Side-chain replacements in a minibinder against a bacterial PAS domain-containing protein

The target, a bacterial PAS domain-containing protein: MVDESVIDAFQMMWGKFPEGVMLIDKSRHILAVNAACATLGFAEGMICSKMGSPESHRGCLANKALAEQKAKFRKISMDGKEFVSFWVPVVGQDNIFLHFTVGMMVDYGICEETIEN

The starting binder, 66 residues long: STYTAKTFEEFKAIVARIAKANGAKLTDDELEFVSIIAWQDAEEGDPYVFEESDVLAHLRSQGLLQ

Structure prediction before any mutation:
């Protein structure tokens, strides 16, 4: 159970962020997603731990982030590209964390729009 | 006790044994959920070495053991 005010705050701060952001509880239920994340097909009520294989979740830092109440991050490689995933506990919400991956939807290597050819 | 699992299925089987030995009655869905969450502690590329207490902590955290 999560207070609606937490959902409202999440949408207020992250609703226009260009990477997908999820608000997730310790049982891996998705509590909210921002608009970018919704375009990827994620929605409230899904269970993120059921997505992909159990092996694809090895090295996830959500448990450590929640236990230590400190943000965690890890660089990951996928399909020849490198991304940085974050697991960020929410202040005052001991069982809830934000999860997002930087580099997934935005290519920071071309942030200056110099497309030539 | 110290345990080793090379695969998720081996790990889940161990979780089931530990849960049963400690009086927890898990549905198949509950066993799968807690095992996936606990498996996240495993480092990539290596067999996962863990203690019974690590499993019990996850069971308690998810309300599956008192």

All structures and outcomes here are computed rather than measured, so real binding may differ.

The site combines the target's basic K26, R28 and R58, its polar S27, S49 and N63, the ring of P54 and the backbone of G59. The binder lays its second helix across this surface, follows the target's R58 and G59 with the next loop, and reaches K26 and S27 with its third helix. Each trial makes replacements in the incumbent, the best binder so far, and is judged against it.

Trial 1. Should E43N be considered a gain-of-binding variant?

Result: No, predicted binding is about the same, and the incumbent stays. The binder's loop residue E43 forms a salt bridge with target K64 and a backbone hydrogen bond to target R58. Asparagine gives up the charge, but the variant cannot be placed reliably, so its contacts cannot explain the tie.

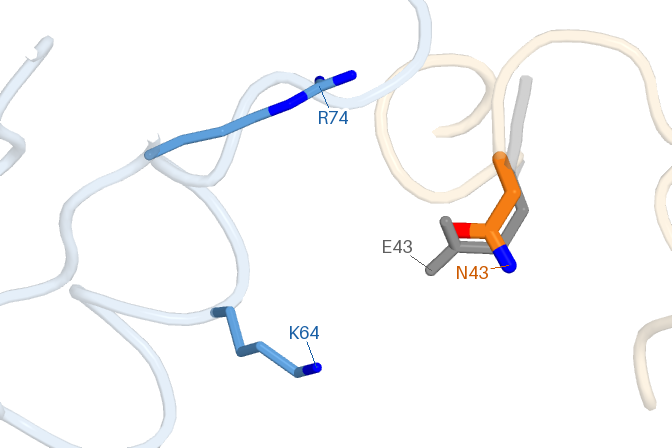
E43N near target K64 and R74, with the old side chain gray, the new one orange and target residues blue. These views use one predicted model apiece and draw its polar contacts as dashes; the text goes by what most predictions agree on, which may be fewer bonds.

Trial 2. With A42G and Q62M, does the binder become less sticky toward the target?

Result: No, it is predicted to be about equally sticky, and neither replacement is kept. In the incumbent, loop residue A42 bonds backbone to backbone with target G59, while Q62 in the third helix hydrogen-bonds to target S27 and the K26 backbone. Glycine adds flexibility and methionine removes a polar amide, but where they settle is uncertain.

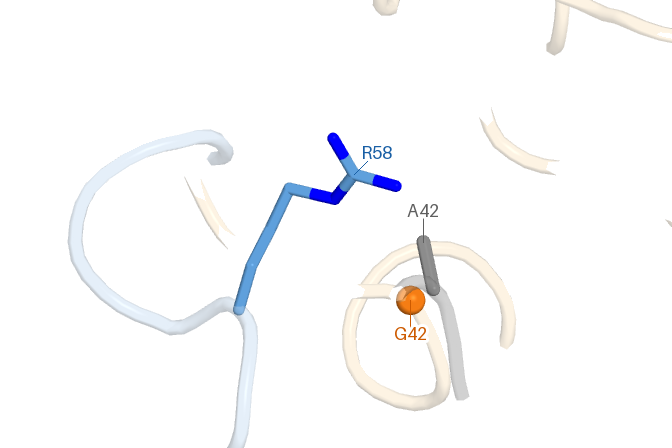
A42G beside target R58.

Trial 3. What is the expected binding outcome of A42W with E44R?

Result: Likely impaired relative to the incumbent, which stays. The binder's A42 bonds to target G59, and its E44 rests against target R58. No dependable arrangement emerges for the variant. Tryptophan may crowd the loop, or the new arginine may repel R58, and this trial cannot separate the two.

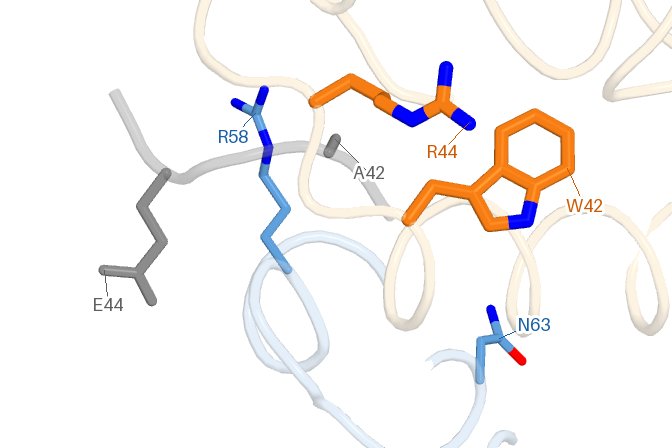
E44R and A42W laid onto the earlier design's pose, with target R58 and N63.

Trial 4. Do Y48W and Q62R damage the interface?

Result: Yes, predicted binding suffers, and both are dropped. Y48, on the binder's second strand, only grazes target R58, while Q62 bonds to target K26 and S27. The new contacts are unresolved, though a positive arginine could be unwelcome so near the target's K26 and R28.

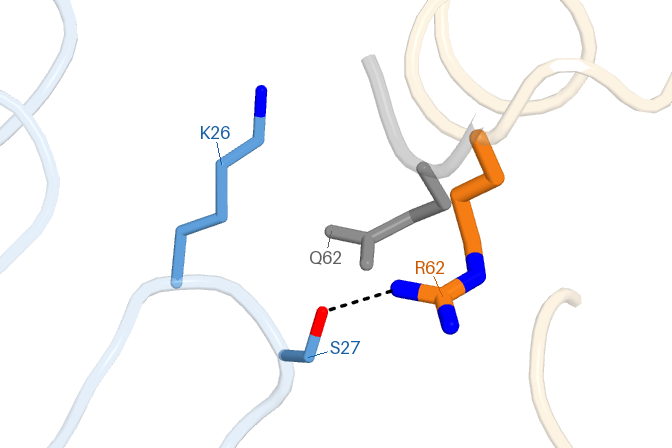
Q62R with target K26 and S27.

Trial 5. What is the verdict on I36L with S61N?

Result: Beneficial in the prediction, and this variant becomes the incumbent. In the binder's second helix, I36 touches only target S49, whereas L36 also reaches K50 and P54. Binder N61 keeps the backbone hydrogen bond that serine makes to target K26. Elsewhere, binder W39 trades contact with target E55 for a hydrogen bond to the P54 backbone, and binder H58 meets target N63. Leucine branches farther from the backbone and may fit this patch better, although neither replacement is tested alone.

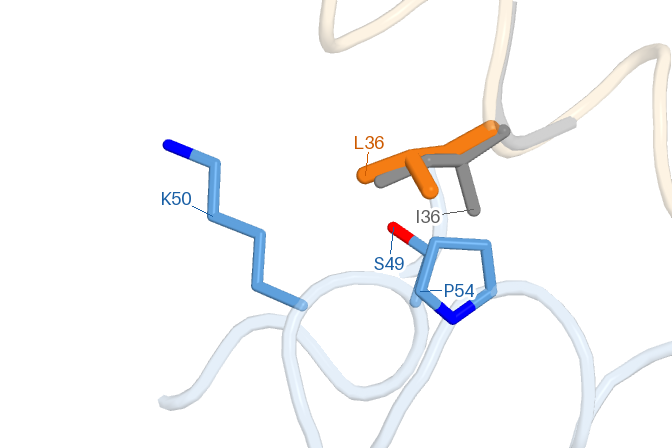
I36L with target S49, K50 and P54.

Trial 6. Do F33L and Q40E make a gain-of-binding variant?

Result: Yes, the predicted gain is large, and both are carried forward. Both sit in the binder's second helix. The hydrogen bond from Q40 to target R28 becomes a salt bridge from E40, while the backbone bond to target G59 and the packing against C60 persist. Binder F33 leans on target S27, whereas L33 only brushes S27, I47 and S49. Pairing a carboxylate with arginine, at almost no change in shape, is the likelier explanation, but L33 may contribute.

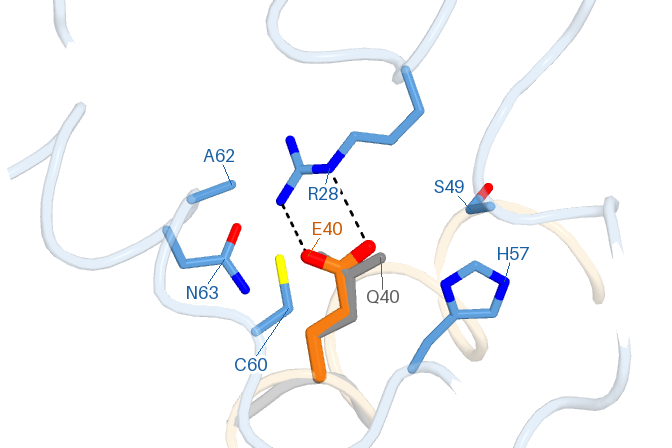
Q40E among target R28, S49, H57, C60, A62 and N63.

Trial 7. Does F8W make the binder less sticky?

Result: No, it is expected to be about as sticky, so F8 stays. From the binder's first helix, either aromatic ring lies against target P54. Tryptophan finds no new partner, which suggests that phenylalanine already covers the useful surface.

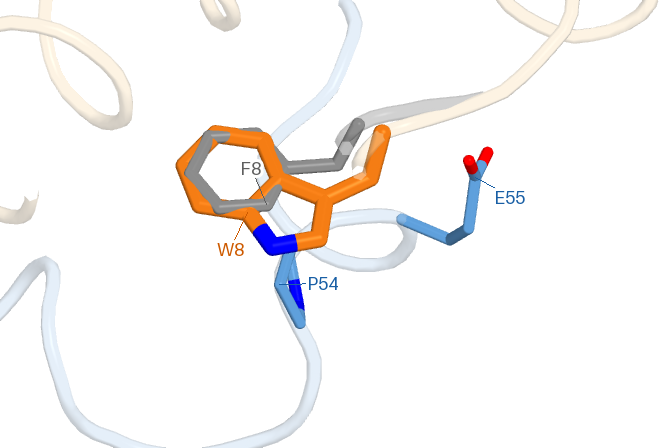
F8W beside target P54 and E55.

Trial 8. How are I37L and N61S expected to fare against the incumbent?

Result: Binding is likely much impaired, and the pair is set aside. I37, in the binder's second helix, nestles against target S27 and R28. L37 loses that packing and retains only the backbone hydrogen bond to target N63. Binder S61 preserves the backbone bond to target K26, and binder Q62 gains packing against target S27. The contacts point toward isoleucine's shape mattering at 37, though the return to serine may share the blame.

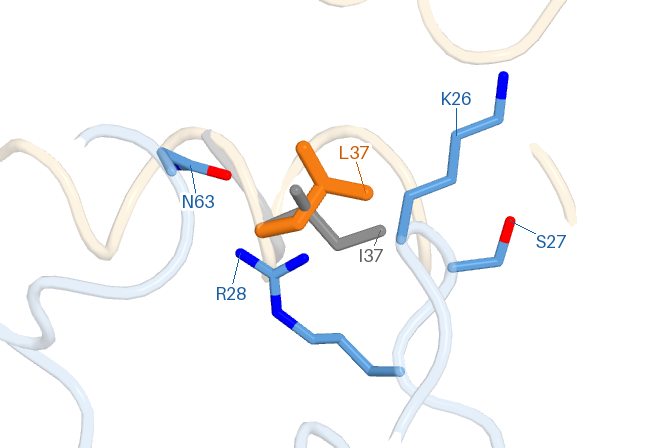
I37L with target K26, S27, R28 and N63.

Trial 9. Can you tell whether D41L damages the interface?

Result: Yes, predicted binding suffers badly, so D41 stays. At the end of the binder's second helix, this aspartate touches target N63 and hydrogen-bonds to it. The variant has no trustworthy placement, but a leucine side chain cannot form that bond, a plausible reason why this single replacement costs so much.

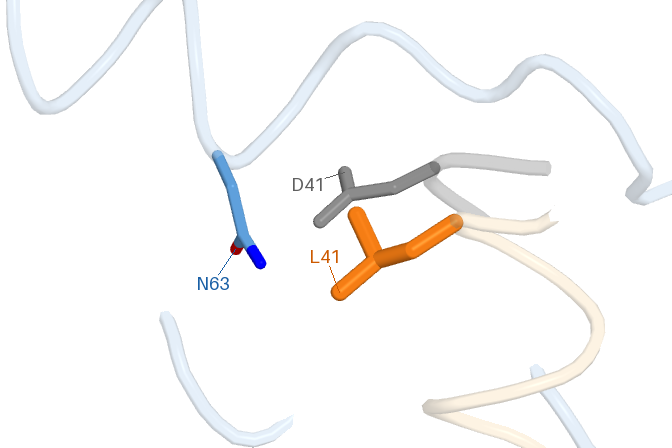
D41L beside target N63.

Trial 10. Your verdict on L36Y with A42L?

Result: Strongly detrimental to modelled binding, and neither is kept. The incumbent's L36 fits against target S49, K50 and P54, while its A42 touches target R58 and bonds to the G59 backbone. Both replacements add bulk at close quarters, so crowding is a reasonable guess, although how the variant sits is unclear.

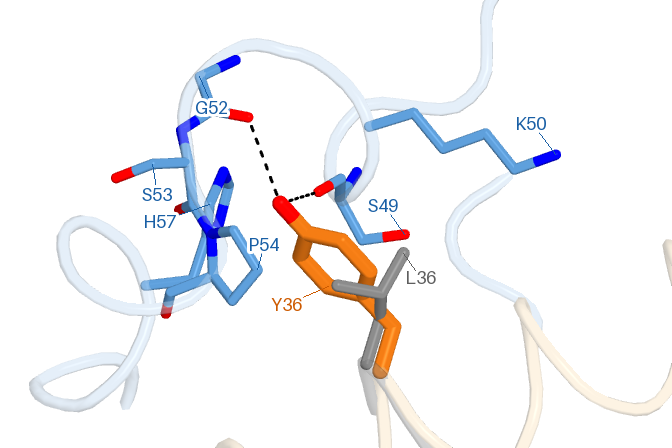
L36Y among target S49, K50, G52, S53, P54 and H57.

Trial 11. Should L36E with E43H count as a gain of binding?

Result: No, it is predicted to lose a great deal, and the incumbent stands. Binder E36 forms a salt bridge with target K50 but gives up leucine's packing. Binder H43 keeps the backbone bond to target R58 but loses the salt bridge of E43, whose partner in this incumbent is target R74. The new charge pair apparently cannot repay these losses, and either of them may dominate.

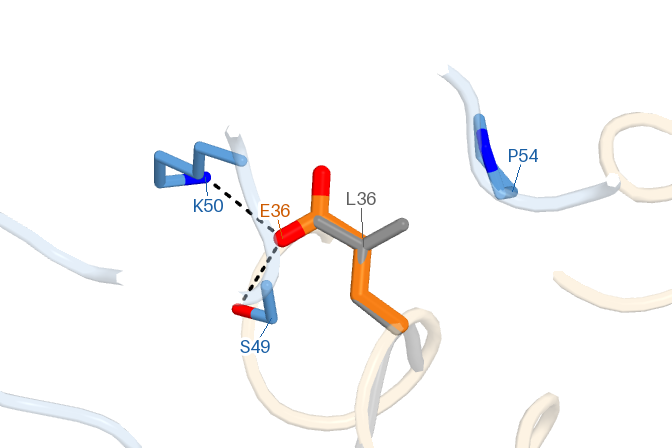
L36E with target S49, K50 and P54.

Trial 12. With L33F and Q62Y, does the binder become less sticky?

Result: Yes, far less sticky by prediction, and both are discarded. The incumbent's L33 makes only glancing contact, while its Q62 hydrogen-bonds to target S27 and the K26 backbone. The variant's contacts cannot be assigned with confidence. A bulky tyrosine may fail to reproduce those bonds, and restoring F33 may undo part of the gain in trial 6.

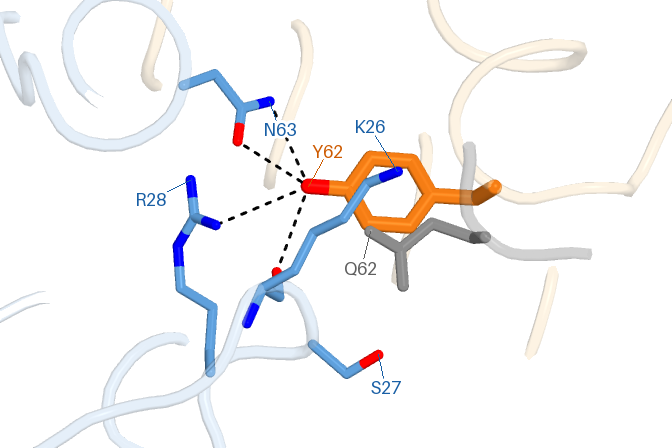
Q62Y with target K26, S27, R28 and N63.

Trial 13. What binding outcome should we expect from E44P?

Result: Likely improved, and the variant becomes the incumbent. In the binder's loop, E44 lies against target R58, and P44 extends that contact to G59. Proline restricts the backbone, so besides adding contact it may steady a loop that grips the target largely through backbone hydrogen bonds.

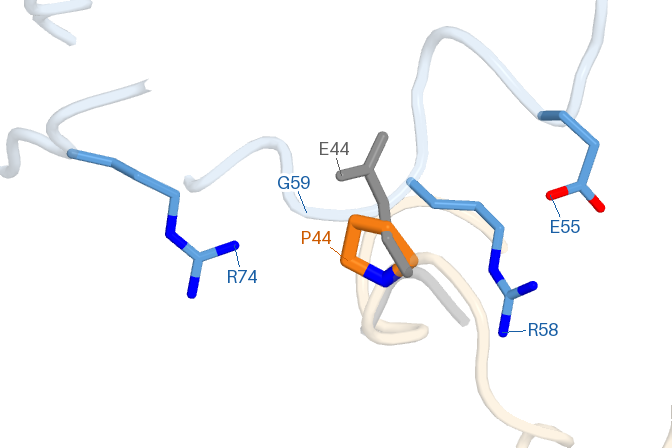
E44P with target E55, R58, G59 and R74.

Trial 14. Would W39K and P47Q damage the interface?

Result: Yes, computed binding suffers greatly, and neither is adopted. Like W39 in the binder's second helix, K39 touches target P54 and bonds to its backbone, but it loses the packing against target R58. The binder's loop contacts shift too. Where P47 hardly reaches R58, Q47 makes a backbone bond to it, as does G45, and Y48 now presses against it. Meanwhile binder A42 loses its packing and D46 its bond with R58, and P44 parts from target G59. The new contacts may be a poor substitute for tryptophan's broad ring, though losing the rigid proline could also matter.

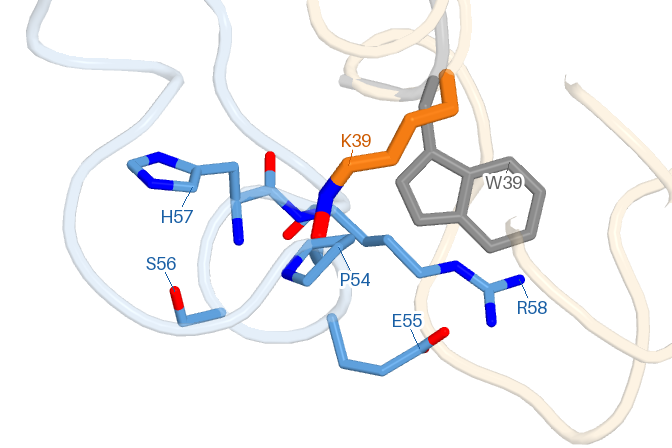
W39K with target P54, E55, S56, H57 and R58.

Trial 15. What is the verdict on I37V with E43H?

Result: Detrimental to predicted binding, so the incumbent stays. The shorter V37 still meets target R28 but no longer S27, and H43 again forfeits the salt bridge to target R74. Both keep their backbone hydrogen bonds. Binder L33 gains packing against target S27, while binder H58 loses contact with target N63. Either replacement could account for the decline.

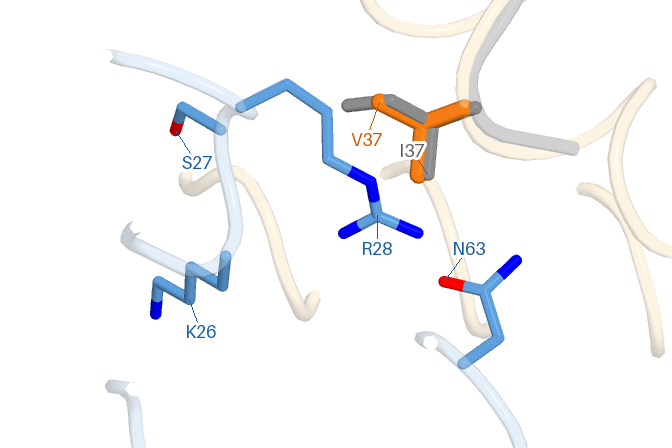
I37V with target K26, S27, R28 and N63.

Trial 16. Is D46E with Y48F a gain-of-binding variant?

Result: No, the predicted effect is about neutral, and neither is kept. Binder loop residue 46 bonds to target R58 through its backbone with either acid, and either ring at 48 only skims that arginine. These conservative replacements probably change little that the target touches.

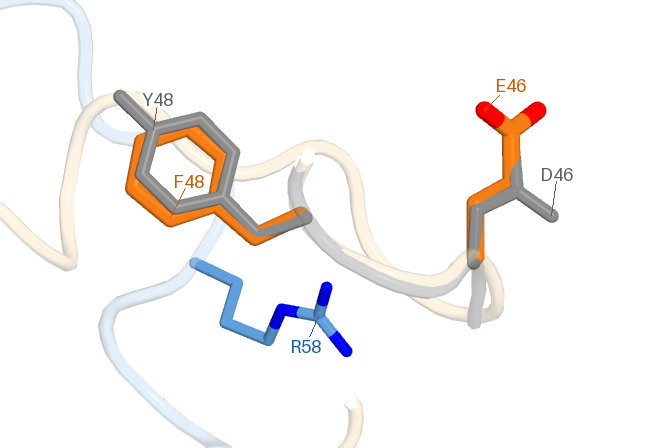
D46E and Y48F beside target R58.

The best design overall comes from trial 13. It carries F33L, I36L, Q40E, E44P and S61N, has a confidently modelled interface, and is predicted to bind far better than the start.

Its sequence: STYTAKTFEEFKAIVARIAKANGAKLTDDELELVSLIAWEDAEPGDPYVFEESDVLAHLRNQGLLQ

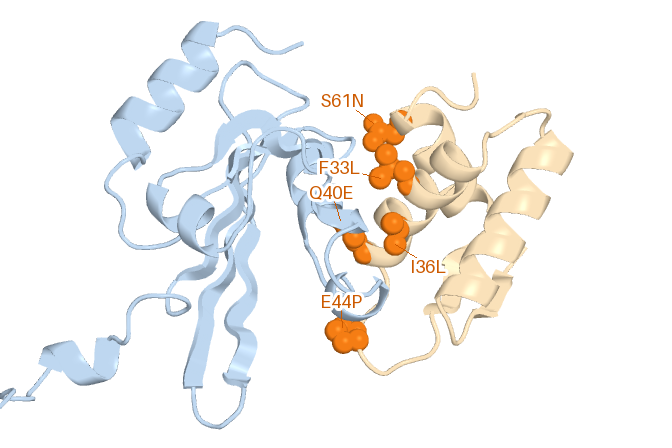
The whole final complex, with the target pale blue, the binder pale orange and side chains that differ from the start as orange spheres.

What, then, does this target want from a binder? The predictions favor a second helix that joins well-fitted hydrophobic side chains to well-placed acids. That means L36 against target S49, K50 and P54, I37 against S27 and R28, and W39 across P54 and R58, with binder E40 paired to target R28 and D41 bonded to target N63.

In the binder's loop, they favor a small A42, an acidic E43 near target R74 and a rigid P44, with the backbone bonding to target R58 and G59. In the third helix, the favored design holds target K26 and S27 through the N61 backbone and the polar Q62. Binder positions 8, 46 and 48 tolerate the conservative replacements F8W, D46E and Y48F.

The predictions disfavor leucine at 41. Less certainly, because these replacements come in pairs, they also argue against tyrosine or glutamate at 36, a reshaped or shorter side chain at 37, lysine at 39, bulk at 42, histidine at 43, and arginine or tyrosine at 62. Although the site is basic, negative charge appears most useful where it meets a partner without sacrificing close packing.